Editing a minibinder against a universal stress protein from Nocardia

Target sequence: MADSAASQSAPQMIAAVDGSASSYQAVAWAAVEAALHRRELHILTSMALPGGFGPGTALSESDMECKRRDGERIVTEASRIARAAVLGAELVLTTEVSFDLPVPTLIARSEQVKMLVIGSSRGLSAVHRGPLSSVSTAVTRHAHCPVVVIHSRSSTTSPASSTGARL

Starting design: SRAADRRRLRARAAELNREYPGKDIELIELDPGDPDTLTYLLQRKSDPGASIYFSDRDADRLIRRLEEFLREN

Computed backbone of the complex, before any changes:
């Protein structure tokens, strides 16, 4: 197959997604920013995250297929969110499911883009970096471009009030 | 020197805070003891869910990135 997807154009912005609400909010933010500035948006998810299976665990072929399908679901949903966020404005959008580790990948890609956009599962309440995930902390410290971290609007507002409800 | 770089950055950050009063921005120096990396955090009241991190070893490049971001956003 001709190299139609890989060499068409370099992305100007990258949004990293992992299926969390904050990562989808990050994609929505990134889409609006990209459309406003006529930048290309590349949506990337990494299925090699150590949180699930840990480093050093070999995956079977069926595990890899399951991970690929999960990654495809994530970037498909992220694409839908991105296009909805720009309300029909033109957006050059590409997606990627990667099996490489996310931190080294994002840091290397940061040399080639104007901005990285990532979500955080914790709200930022202080100036220090302790509230960020380990991925967000490493990327914000070492990236070669601005890194936008999108925090959930309310980190503890849950529709299920049974865990936080001693109201 | 690194100390001179940090003084120049702080002065420029203070100017930038004043240049954009309608956006209610705050530029915050992080890790001021780091011998190699210069880091700033940008926060805005109009967009409180977004925190923007700028890290660089080169003070002039860091300043240009801050200026570009504020001009475009």
């Amino acid at each position: 197959m001709a190299d139609s997807a890989a060499s068409q154009s370099a992305p100007q912005m990258i949004a990293a997604v992992d299926g969390s609400a904050s990562s989808y909010q990050a994609v929505a933010w990134a889409a609006v920013e990209a459309a406003l500035h006529r930048r290309e948006l590349h949506i990337l998810t990494s299925m090699a995250l150590p949180g699930g299976f840990g480093p050093g665990t070999a995956l079977s072929e069926s595990d890899m297929e399951c991970k690929r399908r999960d990654g495809e679901r994530i970037v498909t949903e992220a694409s839908r969110i991105a296009r909805a966020a720009v309300l029909g404005a033109e957006l050059v959008l590409t997606t990627e499911v990667s099996f490489d580790l996310p931190v080294p990948t994002l840091i290397a890609r940061s040399e080639q883009v104007k901005m990285l956009v990532i979500g955080s599962s914790r709200g930022l309440s202080a100036v220090h970096r302790g509230p960020l995930s380990s991925v967000s902390t490493a990327v914000t410290r070492h990236a070669h471009c601005p890194v936008v971290v999108i925090h959930s609007r309310s980190s503890t507002t849950s529709p299920a009030s049974s865990t936080g409800a001693r109201l | 020197s690194r100390a001179a770089d940090r003084r120049r950055l702080r002065a420029r950050a203070a100017e930038l805070n004043r240049e954009y009063p309608g956006k209610d921005i705050e530029l915050i120096e992080l890790d001021p003891g780091d011998p190699d990396t210069l880091t700033y955090l940008l926060q805005r009241k109009s967009d409180p869910g977004a925190s923007i991190y700028f890290s660089d070893r080169d003070a002039d490049r860091l300043i240009r990135r801050l200026e570009e971001f504020l001009r475009e956003n």

The starting design, a 73-residue minibinder, laid its third strand alongside a strand of the target. Binder residues G49, S51 and Y53 formed backbone hydrogen bonds with target residues H151, V149 and V147, while the binder's I52 packed against V148 and its Y53 against L132, T140 and V149. Nearby, the binder's D31 and D34 formed salt bridges with the target's R141, and its second helix reached H37, R39 and H144.

All structures and outcomes described here were computed, and none was measured. Each variant was compared with the parent sequence, the best design up to that point, and replaced it only if predicted to bind better. Edited residues belong to the binder, and their contact partners to the target.

1. The edit F69->D replaced a phenylalanine in the second helix that only grazed the target's M115. By the model's reckoning, this variant was a far weaker binder than the parent sequence, and it could not be placed on the target with confidence. A charged carboxylate probably suited this nonpolar spot poorly, and losing the ring may also have loosened the binder's own fold.

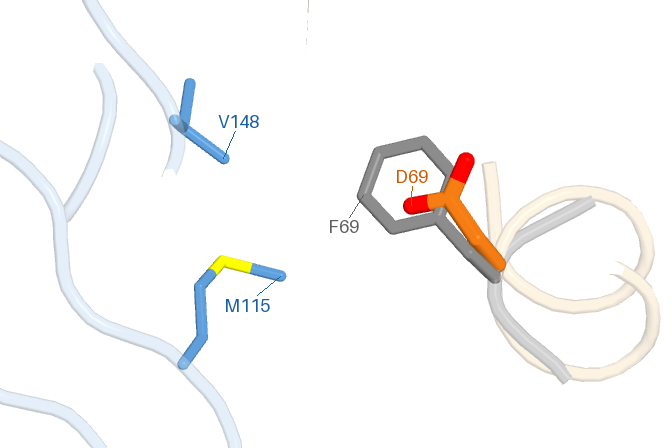
F69->D near target M115 and V148, with the variant laid onto the earlier pose, the old side chain gray, the new one orange and target residues blue. Dashes in these pictures mark polar contacts in a single prediction; some don't hold up in repeat predictions, and the text doesn't count them.

2. T37->K changed a loop residue in slight contact with R141, and R65->D changed a helix residue hydrogen-bonded to the backbone of H144. Predicted binding held about steady. K37 bonded to the backbone of R141 and D65 packed against P146, while the binder's D31 lost its salt bridge to R129 and its S55 lost a bond to T140. These gains and losses may have canceled.

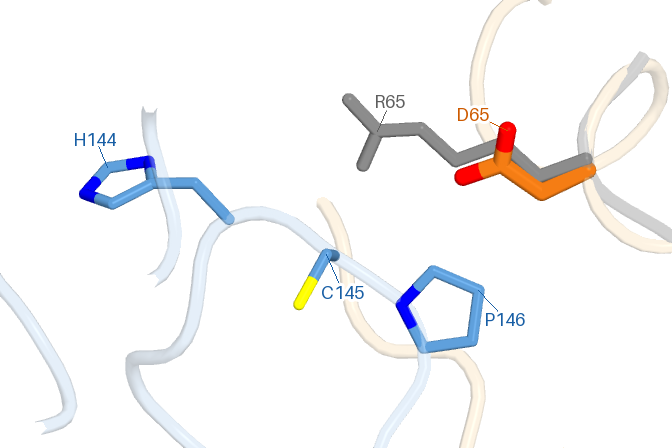
R65->D beside target H144, C145 and P146.

3. Q43->R altered a second-strand residue that brushed L124, and S55->E altered a third-strand residue hydrogen-bonded to the backbone of T140. Modelled binding after these edits was greatly reduced. R43 found no lasting partner, and E55 lay against R141 without the bond to T140. Glutamate may have been too long to reproduce serine's close backbone contact, although either edit could have caused the decline.

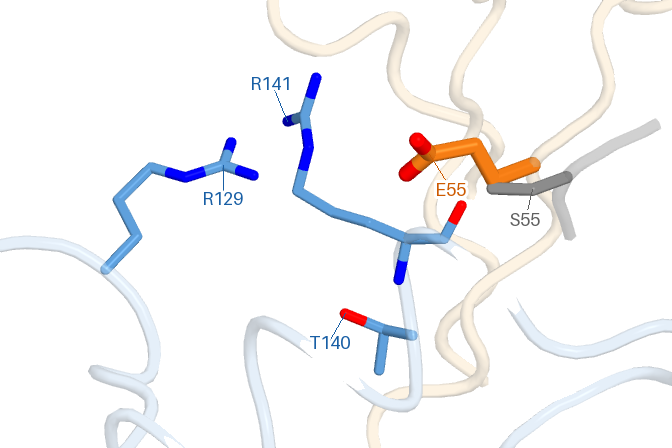
S55->E with target R129, T140 and R141.

4. L41->F enlarged a second-strand residue that lightly touched L124 and V127, while R65->Y replaced the arginine bonded to H144. Computationally, the variant bound much less favorably than the parent sequence. F41 made no consistent contact, Y65 packed against M115 and P146, and the pose shifted, with loss of the binder's D31 salt bridge to R129 and its D47 hydrogen bond to W29. One or both rings may have been difficult to fit in the original arrangement.

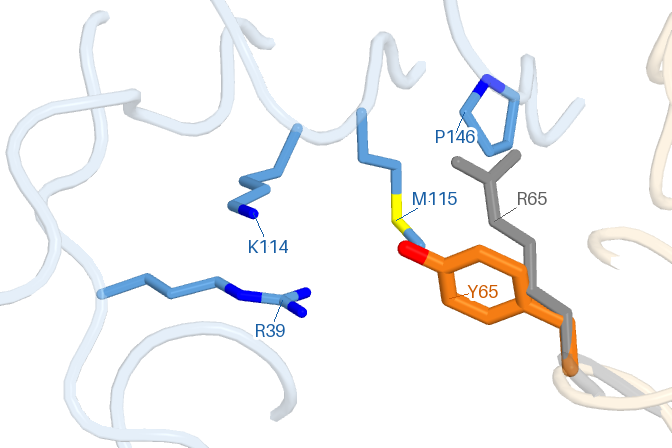
R65->Y with target R39, K114, M115 and P146, the old binder laid onto the new pose.

5. Two edits fell in the third strand: S51->T, where the backbone paired with V149, and F54->Y, where the ring rested on P146. The model judged this variant a far weaker binder. It adopted a different pose, in which T51 paired with H151 and Y54 packed against W29 and V148. Disruption of the original strand pairing was a likely cause, but this variant could not separate the two edits.

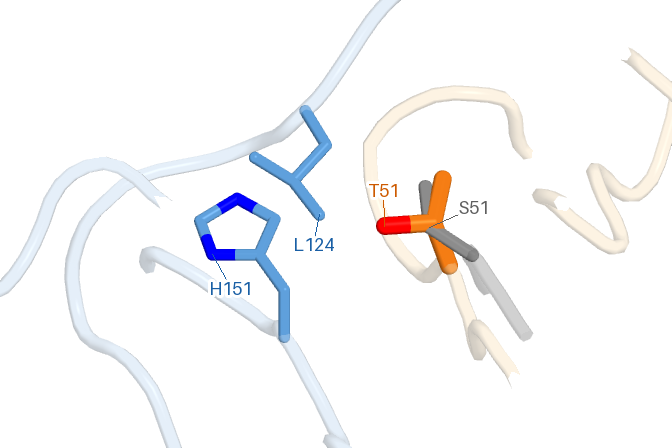
S51->T with target L124 and H151, the old binder laid onto the new pose.

6. R57->E reversed the charge of a loop residue with no persistent target contact. Predicted binding improved, and the variant became the parent sequence. E57 also lacked a partner, but elsewhere the binder's R65 packed against H144, F69 packed against P146 and E72 formed a salt bridge with K114, while D31 lost its bridge to R129. The effect appeared indirect: a more negative binder may have settled better against a site bearing several basic residues.

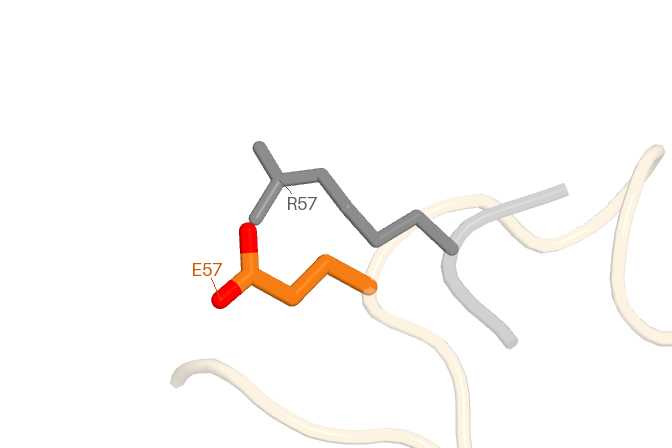
R57->E, with no target residue close enough to be drawn.

7. G49->I added a side chain to a loop residue whose backbone bonded to H151, and D56->S changed a third-strand residue without a regular partner. Computed binding after these edits was stronger, and both were carried into the parent sequence. I49 kept the backbone bond and added packing against I150, while S56 remained without a partner. The new hydrophobic contact was a plausible explanation, although neither edit was tested alone.

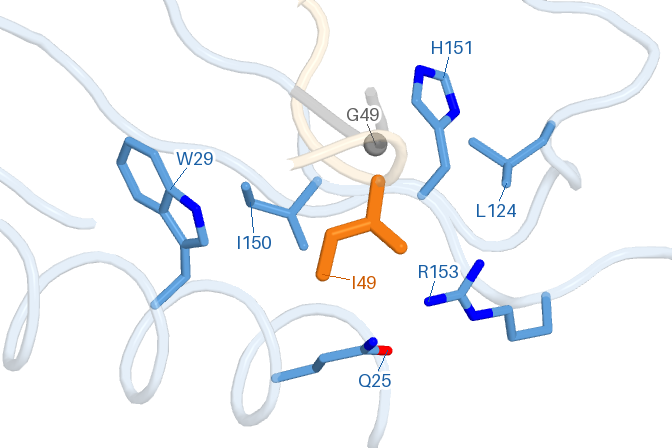
G49->I among target Q25, W29, L124, I150, H151 and R153.

8. L30->A shortened a loop residue that had packed against R129 in the starting design but no longer held a steady contact. In the calculation, the variant bound less favorably than the parent sequence. A30 made no steady contact either; the binder's N73 gained packing against H37, and its F69 lost packing against P146. Local contacts did not explain the result, though leucine may have supported the binder's own structure.

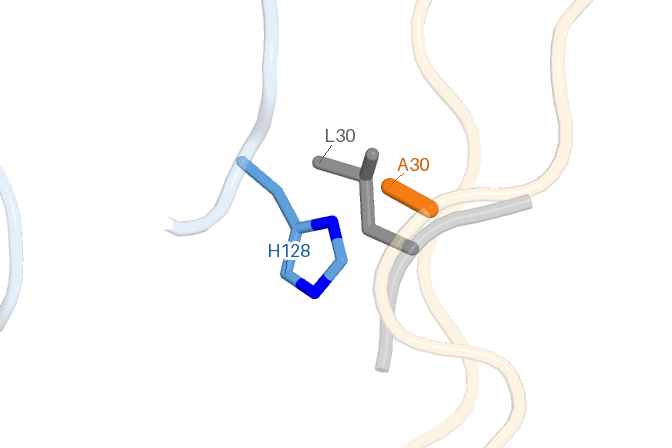
L30->A near target H128.

9. I52->L rearranged the third-strand side chain that packed against V148. By the model's estimate, this variant was a weaker binder. L52 still met V148, but the binder's F69 lost contact with P146 and its N73 exchanged a hydrogen bond to R39 for one to H37. Additional contacts with R141 and R39 did not compensate. Isoleucine branches at its beta carbon, which favors strand geometry, and leucine may have held the strand less well.

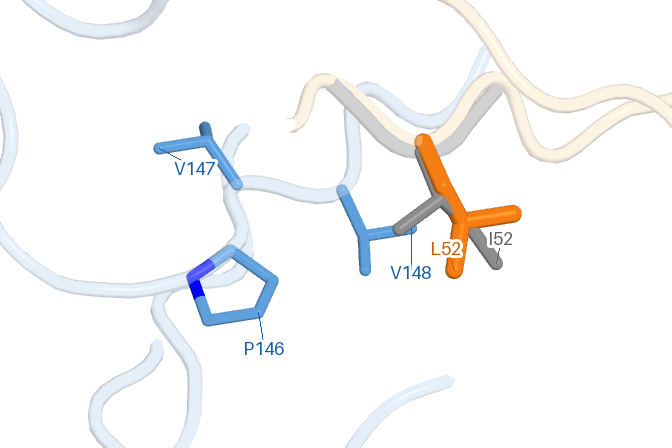
I52->L opposite target P146, V147 and V148.

10. I52->V removed one carbon from the same residue facing V148. Predicted binding was essentially unchanged, and V52 preserved the contact. Because valine shares isoleucine's beta branching, the two variants together suggested that shape mattered more than size here.

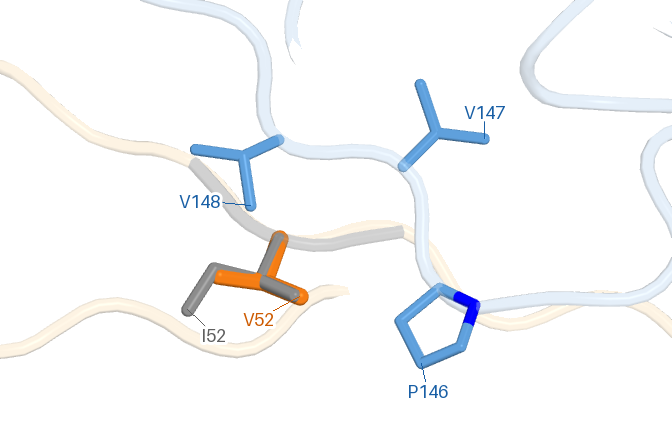
I52->V opposite target P146, V147 and V148.

11. I28->V trimmed a first-strand residue with no stable target contact, and N73->D changed the terminal residue, which hydrogen-bonded to R39. Modelled binding after these edits stayed about level. V28 gained no partner, D73 only skimmed H37, and the binder's F69 lost its packing against P146. The binder's E72 formed a salt bridge with R39, perhaps offsetting the losses.

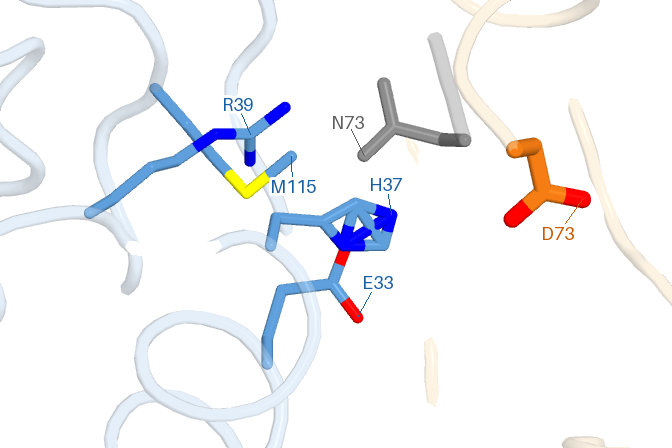
N73->D near target E33, H37, R39 and M115.

12. F54->Y, this time alone, added a hydroxyl to the ring resting on P146. Computationally, the variant compared unfavorably with the parent sequence. Y54 stayed on P146 and the binder's E72 gained a bridge to R39, but its R65, F69 and N73 lost, respectively, packing against H144, packing against P146 and a bond to R39. The hydroxyl may have disturbed the seating of the second helix, and could also have contributed to the decline in variant 5.

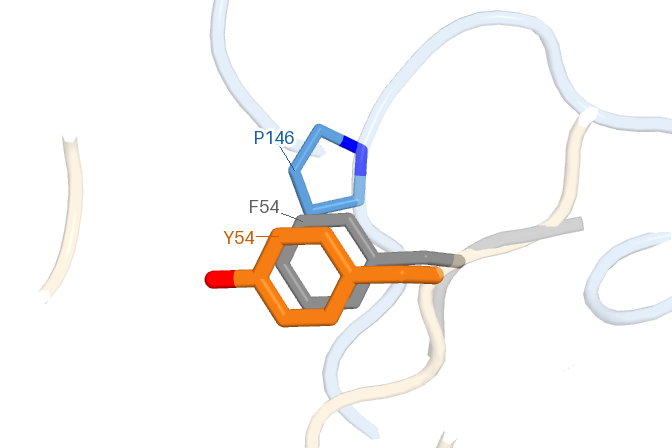
F54->Y against target P146.

13. P48->A changed a loop residue that grazed L124, while E72->R changed a helix residue with a backbone hydrogen bond to H37 and a salt bridge to K114. The model rated this variant a much weaker binder and found no reliable pose. Arginine would plausibly be repelled by the target's K114 and R39, although removing the proline could also have loosened the loop leading into the third strand.

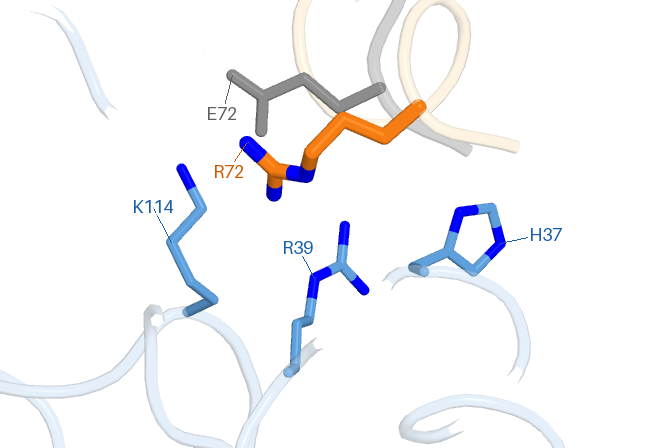
E72->R near target H37, R39 and K114, with the variant laid onto the earlier pose.

14. E26->D shortened an acidic first-strand residue that had no lasting partner. Predicted binding held roughly steady. D26 likewise had no partner, and new contacts from the binder's T37 to R141 and its E72 to R39 brought no clear benefit. Keeping the charge at a peripheral position probably made the edit easy to tolerate.

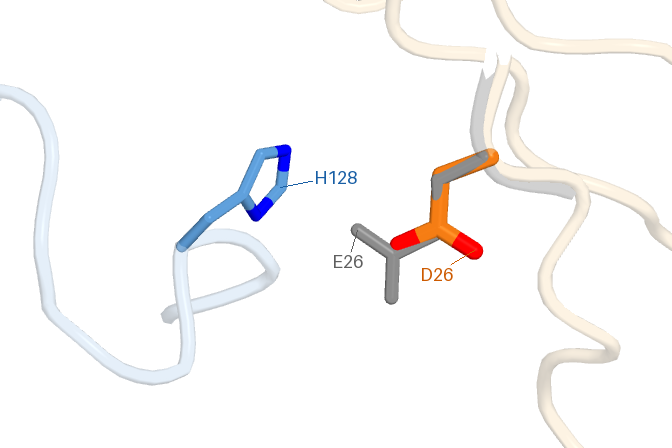
E26->D near target H128.

15. I49->F put an aromatic ring on the loop residue that packed against I150 and bonded to the backbone of H151. Computed binding after this edit was about the same. F49 retained the backbone bond but packed against H151 and R153 instead of I150. This edge of the site apparently offered more than one surface for a large nonpolar side chain.

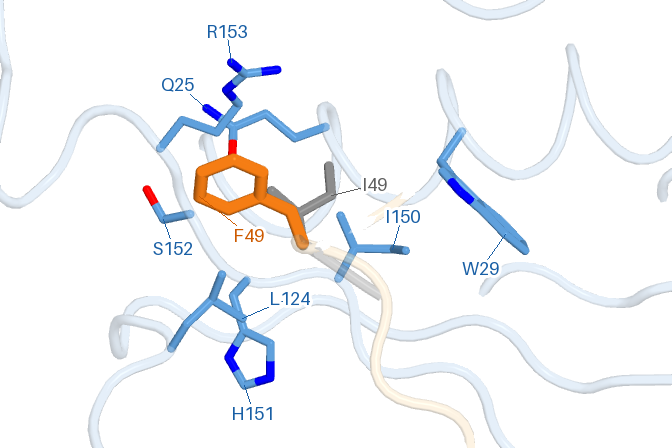
I49->F among target W29, I150, H151, R153 and their neighbors.

16. Q43->S shortened a second-strand residue by then without a steady partner, and A50->S added a hydroxyl to a third-strand residue packed against W29. In the model, the variant bound far less favorably than the parent sequence. S43 had no partner and S50 still touched W29, but the binder's Y53 lost contact with L132 and its N73 lost the bond to R39, although E72 gained a bridge there. A hydroxyl may have been unwelcome against tryptophan. However, both variants that replaced Q43 fared very poorly, so the glutamine may also have mattered.

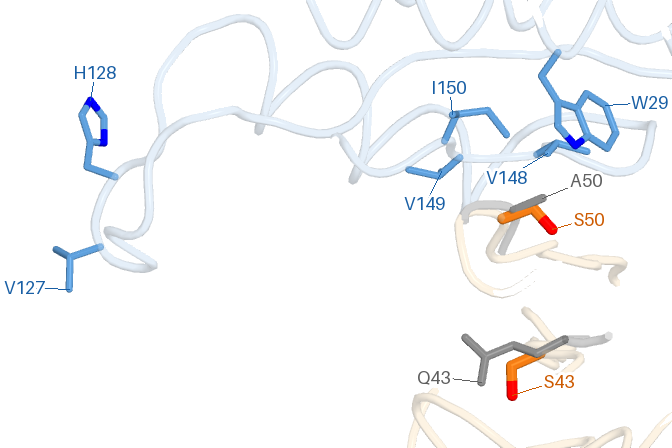
A50->S and Q43->S with target W29, V127, H128, V148, V149 and I150.

The best design overall was variant 7, carrying R57->E, G49->I and D56->S. It had a confidently modelled interface and was predicted to bind far better than the starting design.

Final design: SRAADRRRLRARAAELNREYPGKDIELIELDPGDPDTLTYLLQRKSDPIASIYFSSEDADRLIRRLEEFLREN

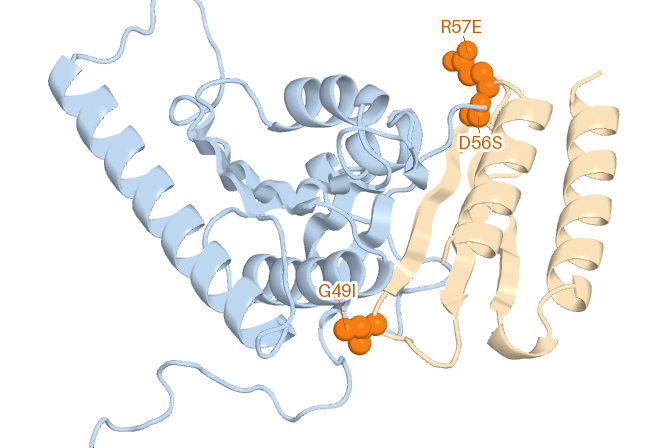
The final complex, with the target pale blue, the binder pale orange and side chains that differ from the start shown as orange spheres.

For this target, the predictions favored a binder that paired its backbone with V147, V149 and H151 and packed mostly nonpolar side chains around that pairing. On the binder, this meant isoleucine or phenylalanine at 49, beta-branched isoleucine or valine at 52 against V148, and phenylalanines at 54 and 69 around P146 and M115. The best design also kept A50 against W29, Y53 against L132, T140 and V149, and small polar residues at 51 and 55. At the margins, its acidic D31 and D34 met the target's R141, E72 met K114, and D47 bonded to W29, while glutamate was preferred to arginine at 57.

The single edits to avoid, according to the predictions, were F69->D, I52->L, F54->Y and L30->A. Replacing Q43, and the edits L41->F, P48->A, A50->S, S51->T, S55->E, R65->Y and E72->R, also warranted caution, though these were tested only in pairs.